Target: FeS cluster biogenesis domain-containing protein from Clostridium.

Target sequence: MEITITEKALKYLKKHKPLSIIIYGIPNETSAGCSCGGNAKKYYIPSIQMEFTNKERSQYKEFYCNDYKILISNNIDIEKNDKIIIDLEKIFFSEKLIVSGIKIKMG

Starting binder: GKKRLIFEFEKVKDGDEEFLHVKVYEEDENGKKLLDEFTFLLIPGVIVFPLNDDTKRLEVYEEDGKLKAELYDENDNEIEVEIDDKGTLTLEIN

In silico complex, binder last:
Amino acid sequence: MEITITEKALKYLKKHKPLSIIIYGIPNETSAGCSCGGNAKKYYIPSIQMEFTNKERSQYKEFYCNDYKILISNNIDIEKNDKIIIDLEKIFFSEKLIVSGIKIKMG
Amino acid sequence: GKKRLIFEFEKVKDGDEEFLHVKVYEEDENGKKLLDEFTFLLIPGVIVFPLNDDTKRLEVYEEDGKLKAELYDENDNEIEVEIDDKGTLTLEIN
């Protein structure tokens, strides 16, 4: 697994100076309408935020890229050949970190 | 006509983590329309929603287990706002 931080995202990180970058899984469920009367299936959508306080997170794996601590939730499936990209995108009228290259496993 | 932004906030737990689910609506005399929907991990700090034309911003955070919101103009003057007991915040827009 390889993590790349784009130049736009690096500039943003240098401006805000977070203590860590956290890649978390947003919990989601498929409704019973997606299966033949079965129960909802739980899956996780990757998302990313900056963190400005020290907090121990036992359910996260720790990585380092460009001297930034990157925490990735154990709920997110990372494959050996995954190429994770941390980038910056304009959302509405603001800039926001985004993460790509993580496959969402449904079920 | 006059328009409103309506923010609906809901805390959601998954294991040891809490998330903030946010729906943003625009309402006018013709009805209410969903503009967007977000889910944030609740961690120390503020969630910032820039408002129309970037002249204002809404800051949302958790303090002592309660959601709080503060609205600021472009000069950082606070405009008092409140998230009601149903988790709703309504802002008038032009």

All structures and binding outcomes here are computed predictions, not measurements.

## Trial 1: Position 1

The starting binder is the first template, the best design so far. Its G1 has no lasting target contact. Does G1H change predicted binding at all?

Result: Not really, and the template stays. Histidine makes no lasting contact either, which probably explains the indifference.

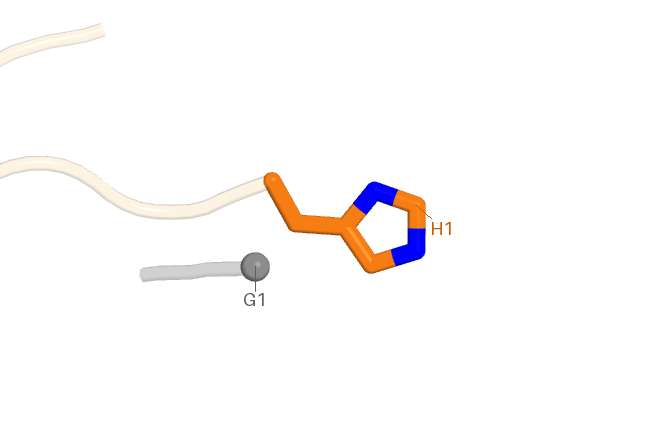
G1H, with no target residue near enough to draw; close-ups show old side chains gray, new ones orange and target residues blue. Here and below, any dashes link polar atoms that lie close in one sampled model; the text follows the consensus of the predictions, so the two can differ.

## Trial 2: Strands and loops

Binder F19 rests against target Y24 and P27, while L41 meets target Y24 and forms a backbone hydrogen bond with Q49. Binder P44 and D54 graze target T53 and F93, respectively. True or false: F19Y/L41Y/P44E/D54S is predicted to bind less tightly than the template.

Result: True, far less tightly, and it is dropped. No reliable bound arrangement emerges. The tyrosines may crowd a greasy patch, but no swap can be singled out.

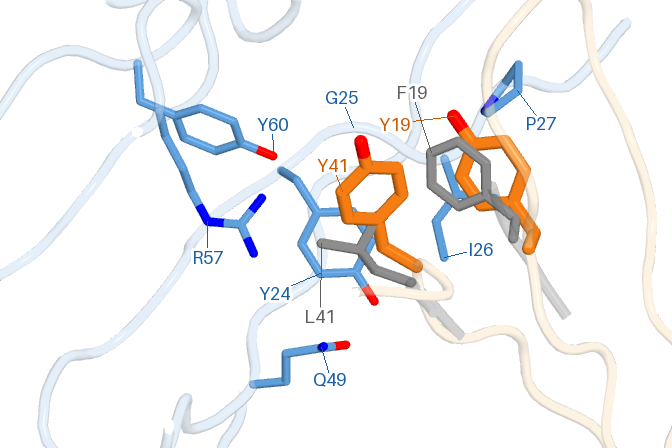
L41Y and F19Y beside target Y24, P27 and Q49.

## Trial 3: Position 36

Binder D36, on the third strand, lies against target F92. Suppose D36H is introduced. What happens to predicted binding?

Result: It improves, and this becomes the template. H36 touches target I91 as well as F92, so the larger side chain probably reaches this hydrophobic pair more easily.

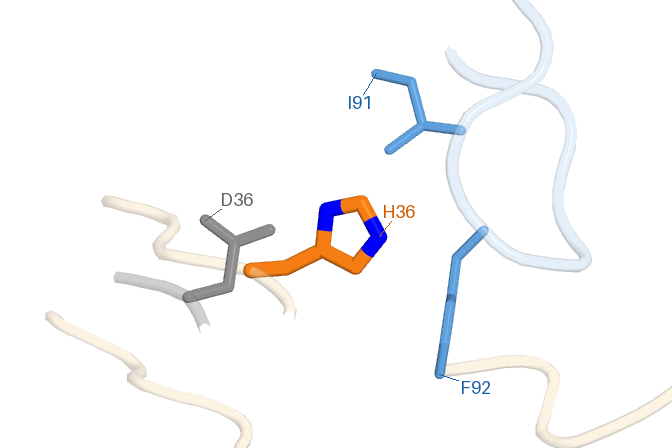
D36H beside target I91 and F92.

## Trial 4: Positions 12 and 54

Binder V12, on the first strand, has no lasting target contact, and loop residue D54 brushes target F93. Does V12F/D54G alter predicted binding?

Result: Yes, it strengthens it, and both swaps carry forward. F12 reaches target P27, while G54 makes no regular contact. Aromatic rings pack well against proline, a plausible explanation, though neither swap is tested alone.

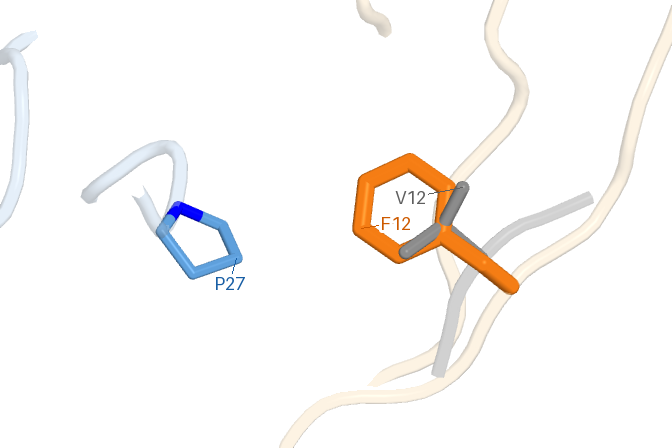
V12F beside target P27.

## Trial 5: First and third strands

Binder L5 and F7 have no lasting target contact; L35 and H36 both lean on target F92. True or false: L5A/F7M/L35Y/H36Y loosens predicted binding.

Result: True, so the template stands. A5 meets target F93, M7 stays clear, Y35 keeps F92 and Y36 shifts to I91. Contacts form elsewhere, but binder D14 loses its hydrogen bond to target Y44, and binder P50 leaves target S94. This mixed rearrangement offers no clear cause.

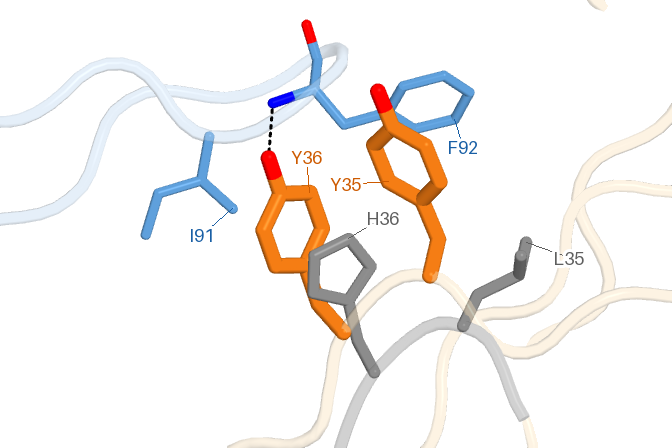
H36Y and L35Y beside target I91 and F92.

## Trial 6: Positions 38 and 41

On the binder's third strand, F38 covers target I91 and F92, while L41 covers target I22 and Y24 and bonds through its backbone to Q49. Suppose F38M/L41I is introduced. How does modelled binding respond?

Result: It weakens, and the swaps are dropped. M38 loses target I91; I41 loses I22, despite adding a backbone hydrogen bond to Y24. Both remain hydrophobic, so shape probably matters here.

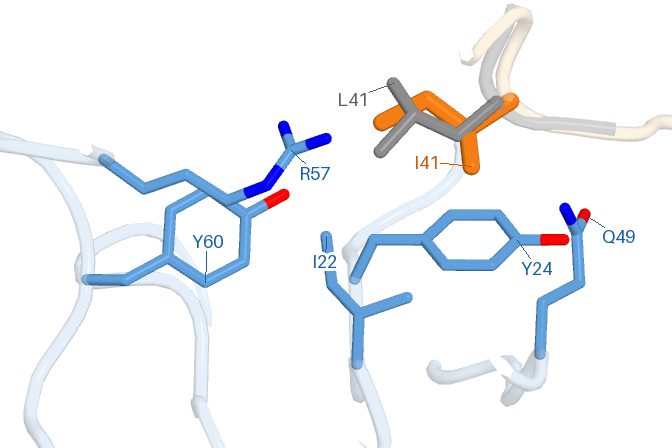
L41I beside target I22, Y24 and Q49.

## Trial 7: Positions 7 and 24

Binder F7 has no regular target contact, and V24, on the second strand, touches target F92. Does F7L/V24I do anything to predicted binding?

Result: Not really; the template stays. L7 remains clear, I24 keeps target F92, and binder F38 adds target K96. These conservative swaps seem to preserve the packing.

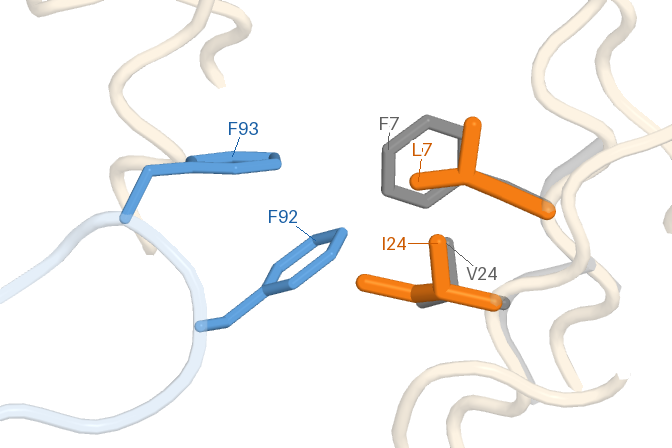
V24I and F7L near target F92 and F93.

## Trial 8: Position 50

Binder P50, on the fourth strand, nestles against target F93 and S94. True or false: P50F is expected to bind less tightly than the template.

Result: True, and proline stays. F50 keeps target S94 but loses F93. With these neighbours, the larger ring apparently finds no replacement partner.

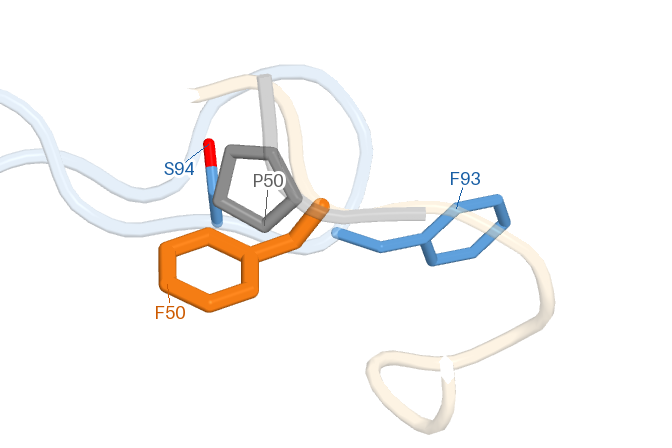
P50F beside target F93 and S94.

## Trial 9: Position 44

Binder loop residue P44 only skims target T53. Suppose P44M is introduced. What becomes of predicted binding?

Result: It weakens, so the template holds. M44 finds no lasting contact, and neighbouring I43 loses target E51. Proline's rigidity may position this loop.

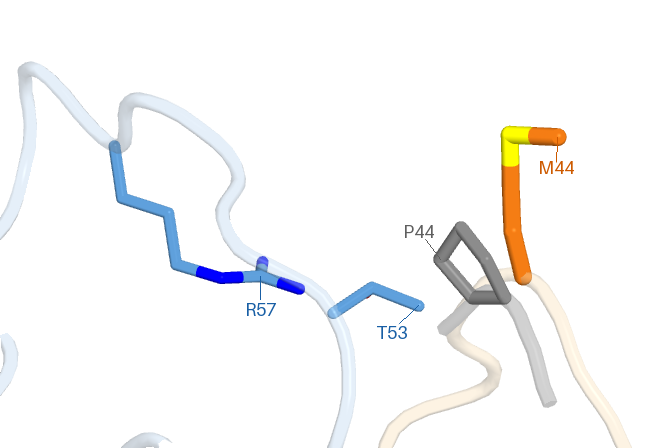
P44M near target T53 and R57.

## Trial 10: Positions 40 and 50

Binder F40 rests on target Q49, and P50 on target F93 and S94. Does F40M/P50L affect computed binding?

Result: Yes, it weakens it, and neither swap is kept. M40 retains target Q49, but L50 only grazes its two partners. Other contacts reshuffle, with binder V24 and F38 losing target F92 and I91, respectively. Poorer packing around that loop may contribute.

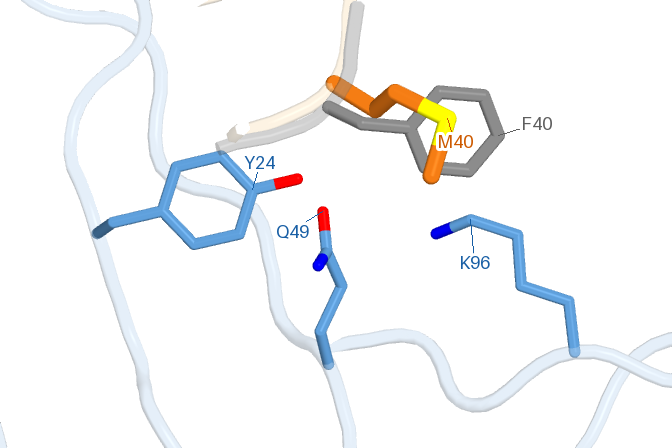
F40M beside target Y24, Q49 and K96.

## Trial 11: The third strand

Binder F38 lies against target I91 and F92, and L41 against target I22 and Y24. True or false: F38Y/L41H reduces predicted affinity.

Result: True, sharply, and it is discarded. The binder cannot be placed with confidence. Both swaps put polar groups against largely nonpolar surfaces, which may be costly; their separate effects are unknown.

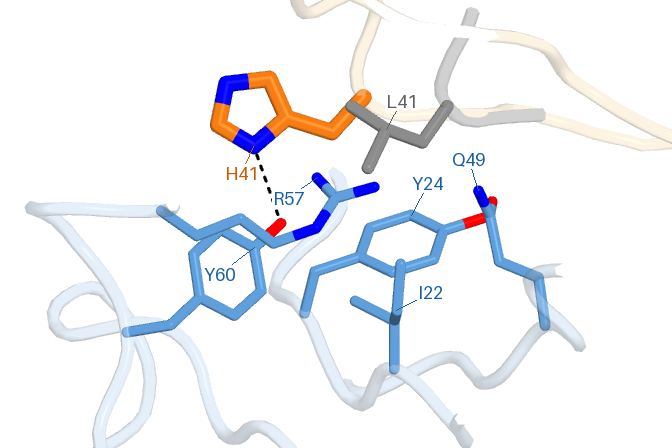
L41H beside target I22, Y24 and Q49.

## Trial 12: Across the sheet

Binder E17 touches and hydrogen-bonds to target Y60. Binder V24 meets target F92, F38 meets I91 and F92, and I43 meets E51. Suppose E17A/V24I/F38E/I43V is introduced. How does predicted binding fare?

Result: It falls steeply, leaving the template unchanged. A17 loses target Y60, V43 merely brushes Q49 and R57, and E38 trades its hydrophobic partners for a salt bridge with K96. I24 keeps target F92 and was tolerated earlier, so suspicion falls on the other three.

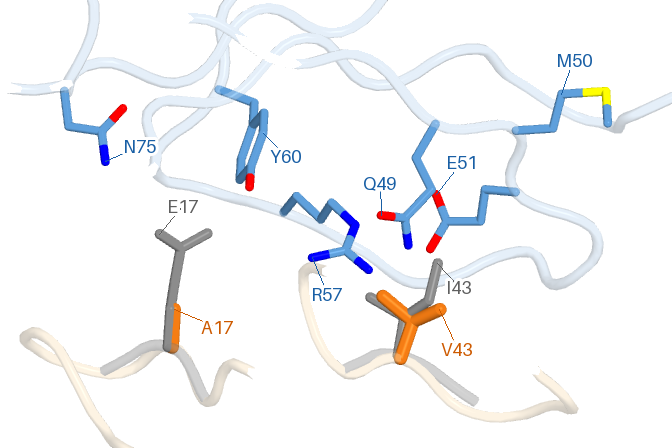
I43V and E17A near target Q49, E51, R57 and Y60.

## Trial 13: Position 36

Binder H36 sits against target F92. Does H36E make any difference to predicted binding?

Result: Not really, so histidine stays. E36 also touches target F92, and binder F38 adds K96. Since glutamate is tolerated, the original aspartate's drawback was probably its short reach rather than its charge.

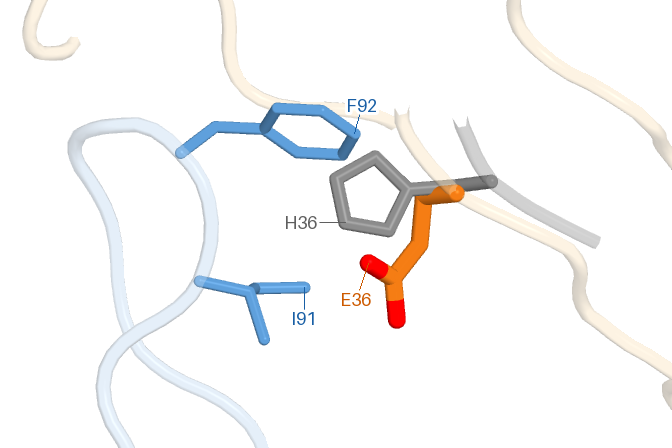
H36E beside target I91 and F92.

## Trial 14: Several strands

Binder L35 touches target F92, and P50 touches F93 and S94; binder I47 and G87 have no lasting target contacts. True or false: L35R/I47V/P50F/G87N is predicted to bind less tightly than the template.

Result: False; it is predicted to bind more tightly and becomes the template. R35 keeps target F92, V47 gains F52, and N87 stays clear. F50 now packs against target H16, M50 and F52, with a backbone hydrogen bond to S94. Binder L5 and E26 also reach target F92, though D14 loses its bond to target Y44.

P50F alone lowered predicted affinity, so its companions may let the ring settle into this new site. No single swap earns the credit.

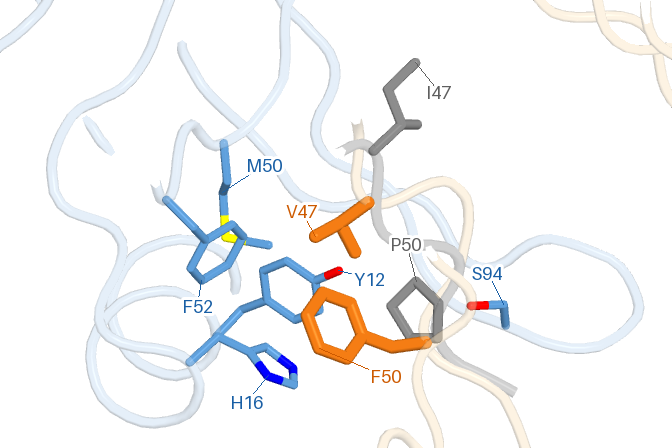
P50F and I47V near target H16, M50, F52 and S94, with the old binder laid onto the new pose.

## Trial 15: Position 12

Binder F12 rests on target P27. Suppose F12Y adds a hydroxyl. What happens to modelled binding?

Result: It weakens, and phenylalanine stays. The tyrosine only skims target I26 and P27, suggesting that its hydroxyl unseats the ring from this nonpolar spot.

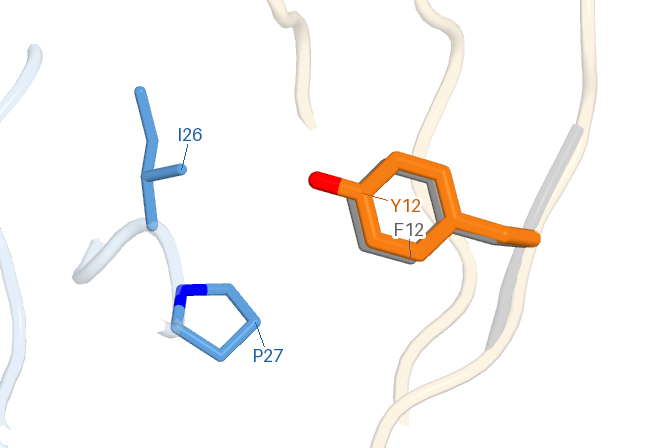
F12Y beside target I26 and P27.

## Trial 16: Position 50

Binder F50 contacts target H16, M50 and F52, and its backbone bonds to S94. Does F50N change predicted binding?

Result: Yes, it weakens it, so the template stands. N50 keeps the backbone bond and hydrogen-bonds to target Y12, but loses the ring's packing. Binder D53 also loses its backbone bond to target K15. The new polar contact apparently cannot compensate.

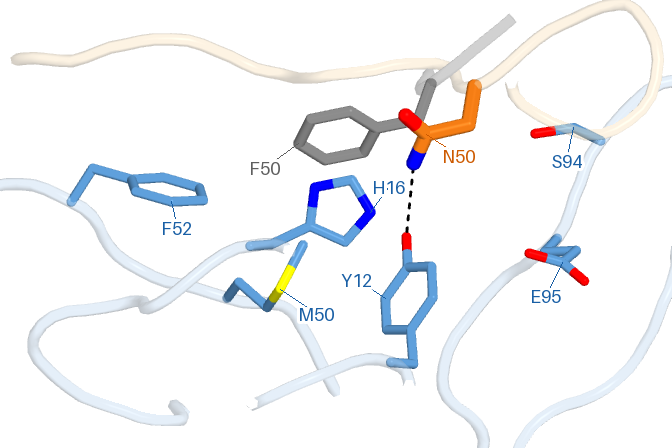
F50N among target Y12, H16, M50, F52 and S94.

## Trial 17: Second to fourth strands

Binder E17 hydrogen-bonds to target Y60. Binder F38 touches target I91 and K96, F40 touches Q49 and K96, and L51 touches F93. True or false: E17K/F38H/F40E/L51E lowers predicted affinity.

Result: True, and it is dropped. K17 bonds to target S73 and N74 instead, H38 keeps only K96, and both new glutamates make just glancing contact. Lost hydrophobic packing is a likely, though unisolated, cause.

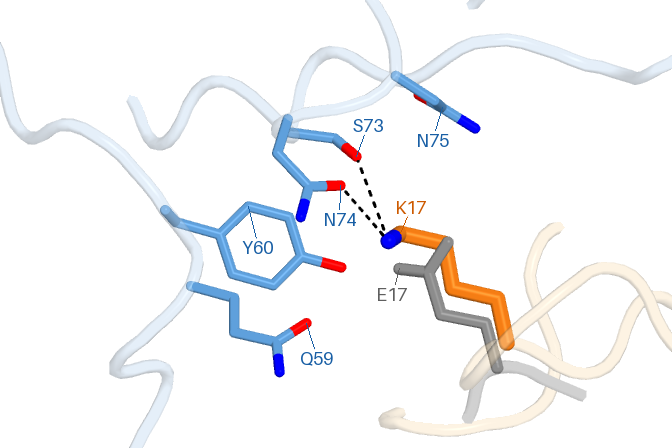
E17K near target Y60, S73 and N74.

## What this target wants

The best design, from trial 14, carries V12F/L35R/D36H/I47V/P50F/D54G/G87N and is predicted to bind far better than the starting binder.

Final binder: GKKRLIFEFEKFKDGDEEFLHVKVYEEDENGKKLRHEFTFLLIPGVVVFFLNDGTKRLEVYEEDGKLKAELYDENDNEIEVEIDDKNTLTLEIN

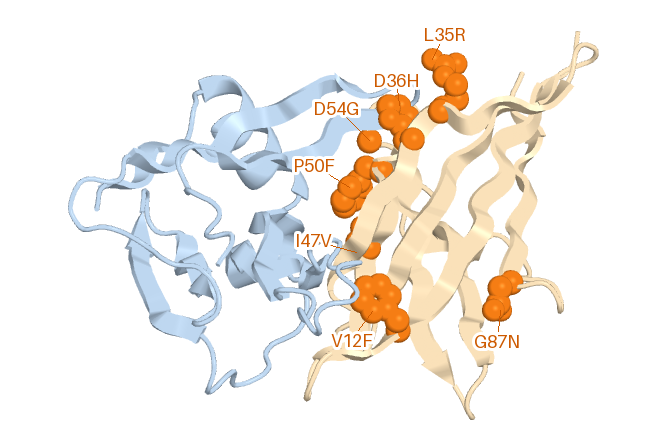
The final complex, with the target pale blue, the binder pale orange and changed side chains as orange spheres.

The predictions favor a binder strand whose backbone, at T39 and L41, hydrogen-bonds to target Y24 and Q49, with hydrophobic side chains alongside: L41 against target I22 and Y24, F38 against I91 and K96, and F40 against Q49 and K96. Target P27 suits binder F12 and F19. Binder F50 suits target H16, M50 and F52, but is favored only with its accompanying swaps.

Binder position 36 does better with histidine or glutamate than aspartate beside target F92, and P44 is worth keeping in its loop. Binder D14's salt bridge to target K42 and E17's hydrogen bond to Y60 persist, though neither is tested alone.

The predictions disfavor tyrosine at binder position 12, asparagine at 50, and every combination tried that replaces F38 or L41. Overall, they discourage trading close hydrophobic packing for an extra hydrogen bond or salt bridge.